# Fitting a nanobody to 3-deoxy-manno-octulosonate cytidylyltransferase

The surface this nanobody covers spans helices, strands and loops, and mixes charged side chains with hydrophobic ones. It belongs to our target, the bacterial enzyme 3-deoxy-manno-octulosonate cytidylyltransferase. Every complex described here is a computed model, and every binding outcome is a prediction rather than a measurement.

Target sequence: MKTVAIIQARMNSERLPGKTLFQISGRPVLQYIIDRLIHCDGIAEIVVATSVMAENDAVDFYCIERKIACHRGPEEDVAKRFIEVLEKYGYESFVRVNGDSPLIDQRLISKGIKIFFNKNYDLVTNVFPRTYPKGQSVEVIKAESFKAAYSKMEEKDDKEHITRYFYSHSNEYEIFNFESGNYYGDIQLSVDTPRDMRVFENIIKKMDRSHWEYSYEDILRIYQNMTE

Starting nanobody sequence: EVKLVESGGGLVQPGGSLRLSCAASGFTFKFAMVGWYRQTPGKQRDLVADINRFEKIYYGDSVKGRFTISRDNTKNTVYLQMNSLKPEDTAVYYCAASERGGGEPDYWGQGTQVTVSS

The two are predicted to dock like this:
């Protein structure tokens, strides 16, 4: 069985416009995510899902140049973008990957995929509750369960935050959550603000090997040395 | 240490065929984009074909329909089947690999000569 990784990304961020393609050490934020997913066991495809708004033409062009699939769908209905990808590719499951997480540890994604296929869950997650740093979120979702849930999503927030429906109706789904063993949920490794971007840049500058070789634990060690 | 070792080059008549192989070691082959470039004297290396970890393939316009790239992740080997060879295919052929998503190659082989001549 095969899983598609879908990166949710767009240029029109309120807090940090253009961050998706903003370059850190000669590489766009989006490319860091792609690099890590390229090194992820258990996925059969990478698709960047963005909107049809003109600002995202650049995302599409970037993906074409890098030979990464890009799907464009409604600006306001993020869940619909995912539905459209699932209909096109036909995989049984998908991993939702946030475009603000350039340091996502692909090993956690692989772990979530392994758990997902071992027991046939609707959703395997590590954010319900969160124990890993922000920016290390893993959500592996059964395609059929997501399609069925989409038909029931009435609220705008469900369509924008595509896993919200599962968490708010958790008694109706087989959800498995995995944990880090220690609590790191207050540590911010995702990139939402200019300060987060500077932290991300400083972490990258401390790496003397390819960035995908660093686990979230390696990244935590770098982060903690910087903040003391 | 990364190694890319090409084989299968040689002299062939126009219309003939050759199969190039490249054995790789020193990196995680199954995740890499791997491919072939070629170079004639005094010119830059041109991309002939590449194939990513998902087996998505690109061919240069001049070889499309005549060449076939493939990979065997169990043998850490990338192949180039070259059919209907023309004199203008004469070049040094280089194996190349990238561990990054879609970038310029990180690693190069030493090259193998292909000569198409009657």
């Amino acid at each position: 069985m095969k899983t598609v990784a879908i990166i949710q990304a767009r240029m029109n961020s309120e807090r940090l416009p253009g961050k998706t393609l903003f370059q850190i050490s000669g590489r766009p934020v989006l490319q860091y995510i792609i690099d890590r997913l390229i090194h992820c066991d258990g996925i059969a495809e990478i698709v960047v899902a963005t909107s049809v708004m003109a600002e995202n033409d650049a995302v599409d062009f970037y993906c074409i140049e890098r030979k990464i699939a890009c799907h464009r769908g409604p600006e306001e209905d993020v869940a619909k973008r995912f539905i459209e990808v699932l209909e096109k590719y036909g995989y049984e499951s998908f991993v939702r990957v946030n475009g603000d997480s350039p340091l996502i540890d692909q090993r956690l994604i692989s772990k979530g995929i392994k758990i997902f296929f071992n027991k046939n869950y609707d959703l395997v997650t590590n954010v319900f509750p969160r124990t890993y740093p922000k920016g290390q979120s893993v959500e592996v979702i059964k395609a059929e369960s997501f399609k069925a849930a989409y038909s029931k999503m009435e609220e705008k927030d469900d369509k924008e935050h595509i896993t919200r429906y599962f968490y708010s109706h958790s008694n109706e789904y087989e959800i498995f959550n995995f944990e880090s063993g220690n609590y790191y949920g207050d540590i911010q490794l995702s990139v939402d603000t200019p300060r987060d971007m500077r932290v991300f840049e400083n972490i990258i500058k401390k790496m003397d090997r390819s960035h995908w070789e660093y686990s979230y634990e390696d990244i935590l060690r770098i982060y903690q040395n910087m903040t003391e | 240490e990364v190694k890319l070792v090409e084989s299968g080059g040689g002299l062939v008549q126009p219309g003939g065929s050759l199969r190039l192989s490249c054995a790789a070691s020193g990196f995680t082959f199954k995740f890499a984009m791997v491919g072939w470039y070629r170079q004639t004297p005094g010119k830059q290396r041109d991309l002939v074909a590449d194939i990513n970890r998902f087996e998505k393939i690109y061919y240069g316009d001049s070889v499309k329909g005549r060449f076939t790239i493939s990979r065997d992740n169990t043998k850490n080997t990338v192949y180039l089947q070259m059919n209907s060879l023309k004199p203008e295919d004469t070049a040094v052929y280089y194996c190349a690999a990238s561990e990054r998503g879609g970038g310029e190659p990180d690693y190069w082989g030493q090259g193998t000569q292909v000569t198409v001549s009657s």

Residues are numbered sequentially along each chain, not by an antibody scheme, and CDR1 to CDR3 are the binder's recognition loops. Each mutant is made from, and compared with, the best design so far, called the reference.

## 1. R53F

Should R53F, in the binder's CDR2, be considered a downgrade from the starting design? Yes, it is a predicted downgrade, so R53 stays. A flexible, positive side chain gives way to a neutral aromatic ring. Neither design can be placed reliably on the target, so contacts cannot explain the result.

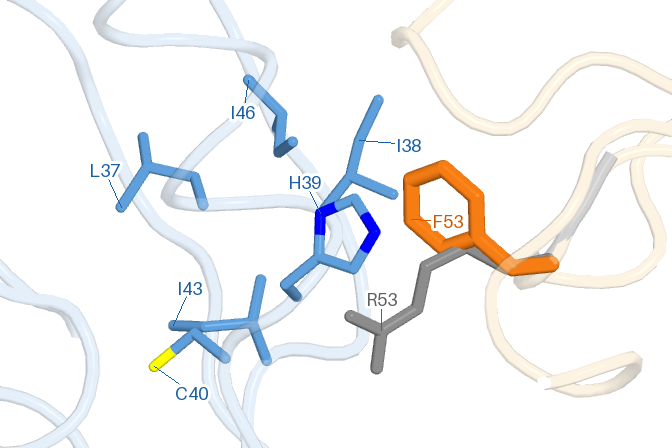
Binder mutation R53F, with the old side chain in gray, the new one in orange, and target residues including I38, C40 and I43 in blue. These views use one predicted model apiece and draw its polar contacts as dashes; the description keeps to bonds found in a majority of the models.

## 2. E99I

Does E99I, in CDR3, favor binding or disfavor it? Neither, the prediction suggests, and the reference keeps E99. Trading a negative charge for a branched hydrocarbon leaves the binder's position uncertain, with no dependable contacts to compare.

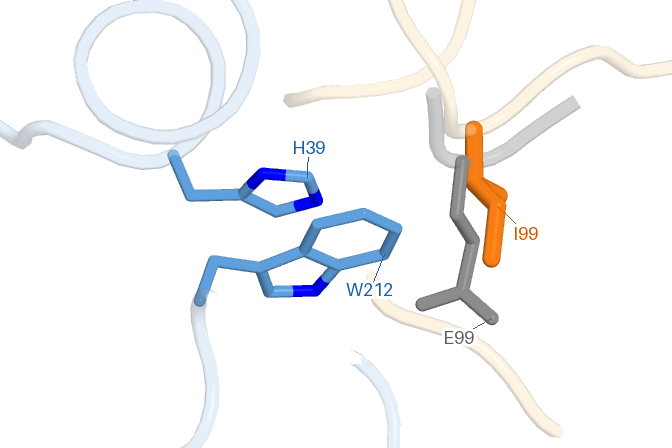
Binder mutation E99I with target H39 and W212.

## 3. Y58D

Does the nanobody bind better with Y58D in CDR2? Yes, it is predicted to bind far better, and this mutant becomes the reference.

With tyrosine, the binder has no well-defined placement. With aspartate it has one, in which D58 rests against target K67 and forms a salt bridge, a close pairing of opposite charges. That pairing plausibly helps to anchor the loop.

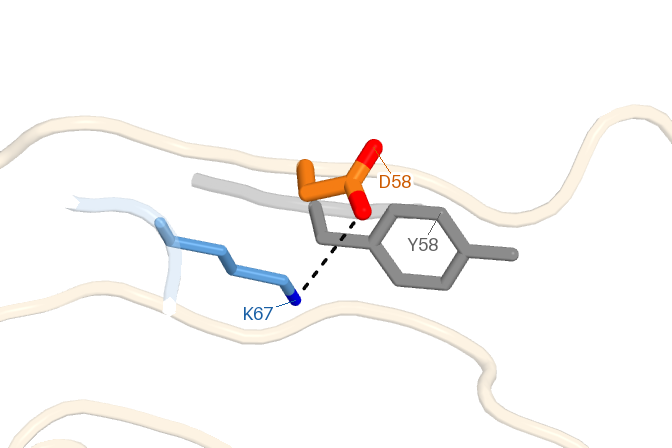
Binder mutation Y58D with target K67.

## 4. K30M

Would the CDR1 mutant K30M bind less well than the reference? Yes, far less well in the prediction, so K30 stays.

Binder K30 forms a salt bridge with target D41. Methionine is similarly long and flexible but uncharged, and the mutant no longer settles into a clear position. The charge therefore seems to matter more than the reach.

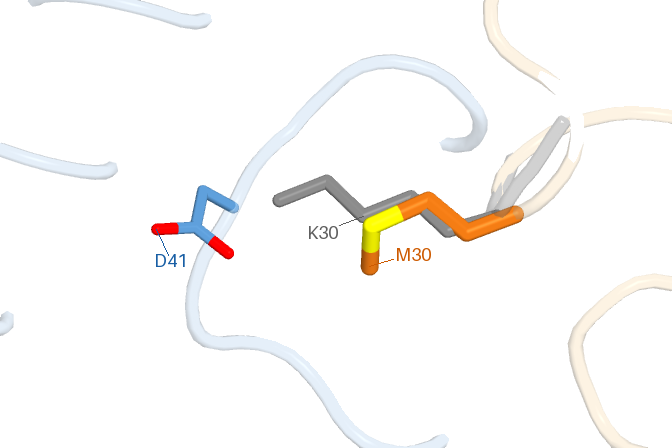
Binder mutation K30M with target D41.

## 5. F54I

Is F54I, in CDR2, a step down from the reference? Yes, the predicted drop is large, and F54 is retained.

The binder's phenylalanine lies against target I43, A44, E45 and I46, where a loop runs into a strand. With isoleucine, the arrangement of the complex becomes uncertain. Both residues are hydrophobic, so the ring's particular size and flat shape probably count.

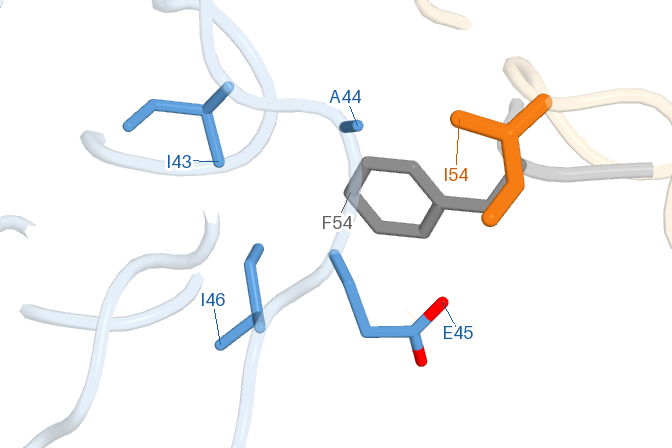
Binder mutation F54I with target I43, A44, E45 and I46.

## 6. D50E

Does D50E, in CDR2, help binding or hinder it? Neither, according to the model, so D50 remains.

Either acid forms a salt bridge with target K67, although in the mutant binder D58 no longer nestles against that lysine. With the charge preserved, position 50 appears to tolerate an extra carbon.

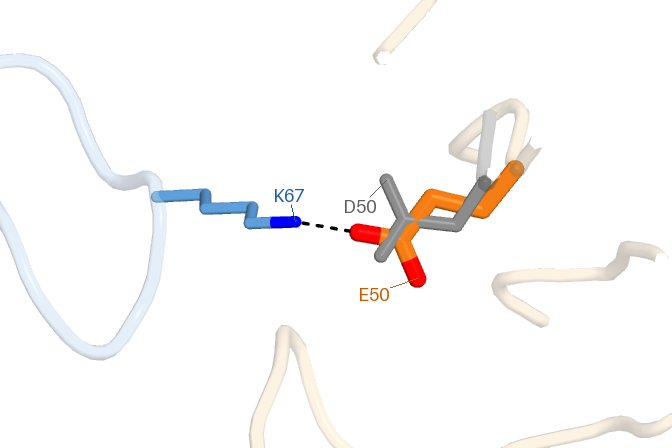
Binder mutation D50E with target K67.

## 7. N52T

Does the nanobody bind better with N52T in CDR2? Yes, predicted binding improves, and N52T joins Y58D in the reference.

Binder N52 only grazes target K67, and T52 makes no lasting contact with the target. Elsewhere, binder D58 loses its packing against K67, and binder R100 comes near the likewise positive target R66. These changes do not explain the gain. Threonine's branched side chain might influence the loop's shape, but that is conjecture.

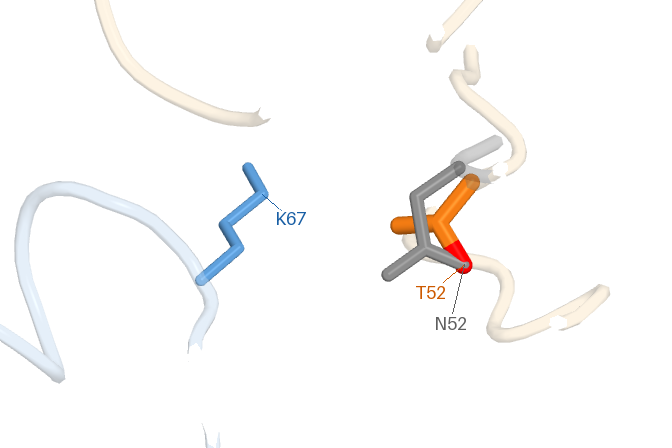
Binder mutation N52T with target K67.

## 8. D58Q

Would D58Q, in CDR2, bind less well than the reference? Yes, it is predicted to be much weaker, so D58 stays.

Glutamine touches target K67 but cannot form the aspartate's salt bridge. Binder G102 also loses a backbone hydrogen bond to target R66. Since neutral tyrosine and neutral glutamine both fall far short of aspartate, negative charge is the likely requirement here.

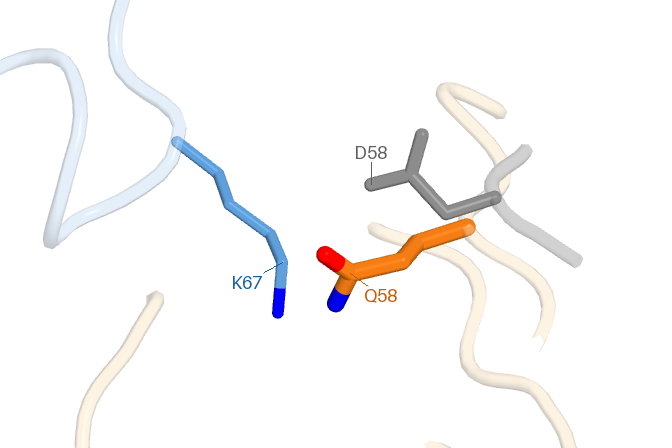
Binder mutation D58Q with target K67.

## 9. F54W

Should we count F54W, in CDR2, as a downgrade? Yes, the model predicts weaker binding, and the reference keeps F54.

Tryptophan still lies against target A44, E45 and I46. It gives up packing with I43, but hydrogen-bonds to the backbone of I43 and A44. Meanwhile, binder R53 loses its own bond to the I43 backbone, and binder R100 gains a backbone hydrogen bond with target Q31. The larger ring may compete with its neighbor R53, a cost the new bonds apparently do not repay.

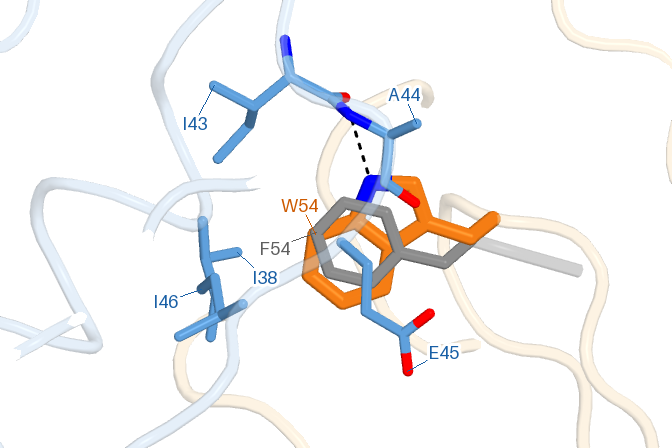
Binder mutation F54W with target I38, I43, A44, E45 and I46.

## 10. K56R

Does K56R, in CDR2, favor binding or disfavor it? Neither, it seems: predicted binding is about the same, and K56 stays.

Both side chains form a salt bridge with target E45. Arginine also hydrogen-bonds to the backbone of target K67 and touches target A69, while binder R100 is no longer close to target R66. These changes look helpful yet bring no clear gain, suggesting that the shared positive charge is sufficient.

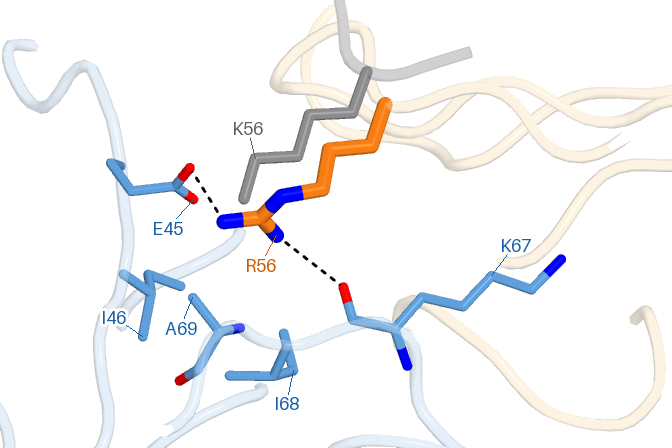
Binder mutation K56R with target residues including E45, K67 and A69.

## 11. R53T

Does the nanobody hold the target better with R53T in CDR2? No, its predicted binding is worse, so R53 is kept.

Binder R53 leans on target I38 and hydrogen-bonds to the backbone of L37, I38, C40 and I43, where a helix gives way to a loop. Helix ends like this expose carbonyl oxygens that suit arginine's positive, hydrogen-donating tip. Threonine merely brushes I38 and is probably too short to reach them.

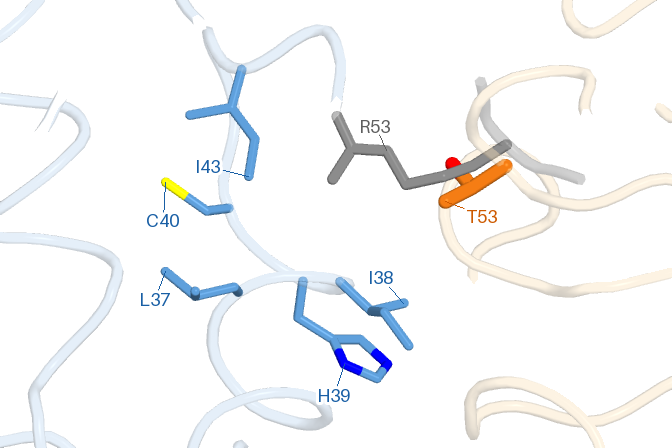
Binder mutation R53T with target L37, I38, H39, C40 and I43.

## 12. G102Y

Would the CDR3 mutant G102Y bind less well than the reference? No, it is predicted to bind better, and G102Y is carried forward with N52T and Y58D.

Glycine has only its backbone to offer, which hydrogen-bonds to target R66. Tyrosine instead lies along a target helix, touching Q31, D35 and I38 and hydrogen-bonding to Q31 and D35. A ring tipped with a hydroxyl seems well matched to this partly polar, partly hydrophobic patch.

Other contacts shift too, and may contribute. Binder D58 regains its packing against target K67, and binder R100 is no longer near the positive target R27. Binder F31 and E99 lose their packing against target I38 and W212, respectively.

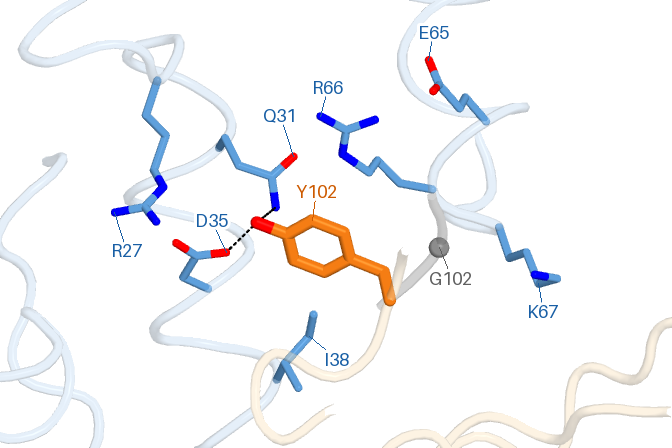
Binder mutation G102Y with target residues including Q31, D35, I38 and R66.

## 13. R53K

Is R53K, in CDR2, a downgrade from the reference? Yes, computed binding is weaker, and R53 remains.

In this reference, binder R53 hydrogen-bonds to the backbone of target I38, C40 and I43. Lysine preserves the charge, the packing against I38 and the bonds to I38 and C40, but misses I43. Arginine's broad, forked tip probably spans these backbone groups better than lysine's single amino group.

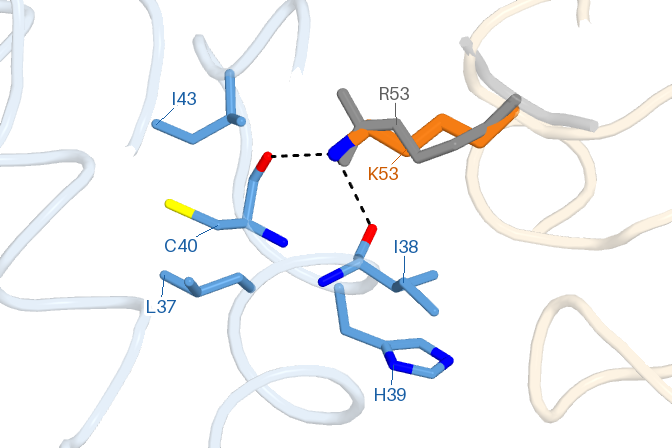
Binder mutation R53K with target L37, I38, H39, C40 and I43.

## 14. Y102S

Does Y102S, in CDR3, favor binding or disfavor it? It strongly disfavors it in the prediction, so Y102 stays.

Serine scarcely reaches target Q31, and the tyrosine's hydrogen bonds and packing along the helix disappear. Binder R100 also returns to the neighborhood of target R27, where like charges may repel. A hydroxyl alone seems insufficient without the ring that extends its reach and covers the helix.

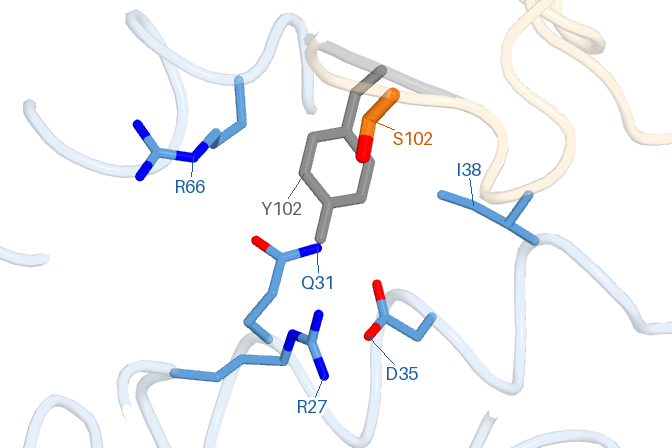
Binder mutation Y102S with target R27, Q31, D35, I38 and R66.

## 15. F31R

Does the nanobody bind better with F31R in CDR1? No, it is predicted to bind far worse, and F31 is retained.

Binder F31 rests against target H39, C40 and D41. Arginine keeps the H39 contact and gains a salt bridge with D41, but loses the rest of that packing. Binder E99 also loses its backbone hydrogen bond with H39, and binder Y102 comes away from target I38. The new charge pair apparently cannot replace a ring that may also help to seat CDR3.

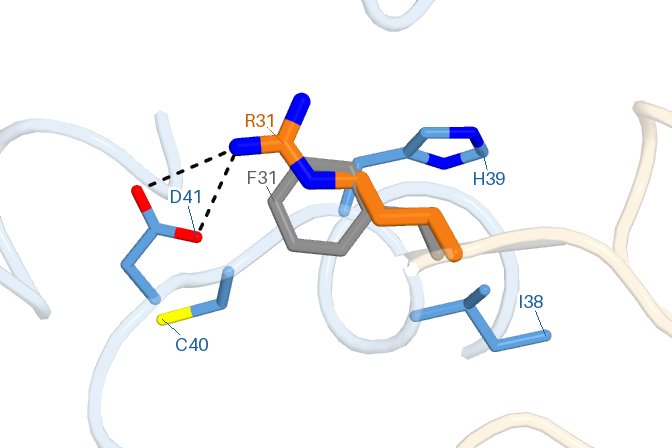
Binder mutation F31R with target I38, H39, C40 and D41.

## The best design and what this target wants

The best design carries N52T, Y58D and G102Y. It is predicted to bind far better than the starting nanobody, and its interface is modeled with confidence.

Final nanobody sequence: EVKLVESGGGLVQPGGSLRLSCAASGFTFKFAMVGWYRQTPGKQRDLVADITRFEKIDYGDSVKGRFTISRDNTKNTVYLQMNSLKPEDTAVYYCAASERGYGEPDYWGQGTQVTVSS

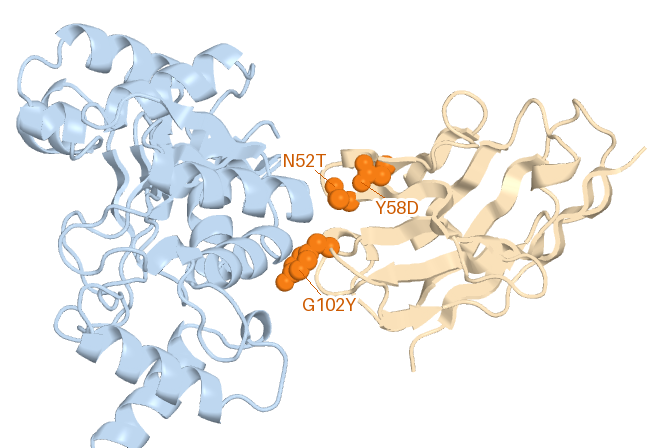
The whole final complex, with the target in pale blue, the binder in pale orange, and the side chains changed by N52T, Y58D and G102Y as orange spheres.

The predictions favor complementary charges, especially an aspartate at binder position 58 facing target K67 and a lysine at 30 facing target D41. Binder D50 and K56 add salt bridges with target K67 and E45, respectively, and each tolerates a longer side chain of the same charge. At binder position 53, charge alone appears insufficient: arginine, which bonds to the target backbone at the helix end, outperforms lysine, threonine and phenylalanine.

They also favor well-fitted aromatic rings: binder F31 against target H39 to D41, F54 against target I38 and I43 to I46, and Y102 along target Q31, D35 and I38. Threonine is preferred to asparagine at binder position 52, for reasons the contacts leave open.

For predicted binding, the changes to avoid are neutralizing binder positions 30 or 58, shortening R53, and replacing the rings at 31, 54 or 102. Even a substitute that adds a salt bridge or hydrogen bond, as F31R and F54W do, can fare worse in the model, so judge each mutation by what its neighbors lose as well as by what it gains.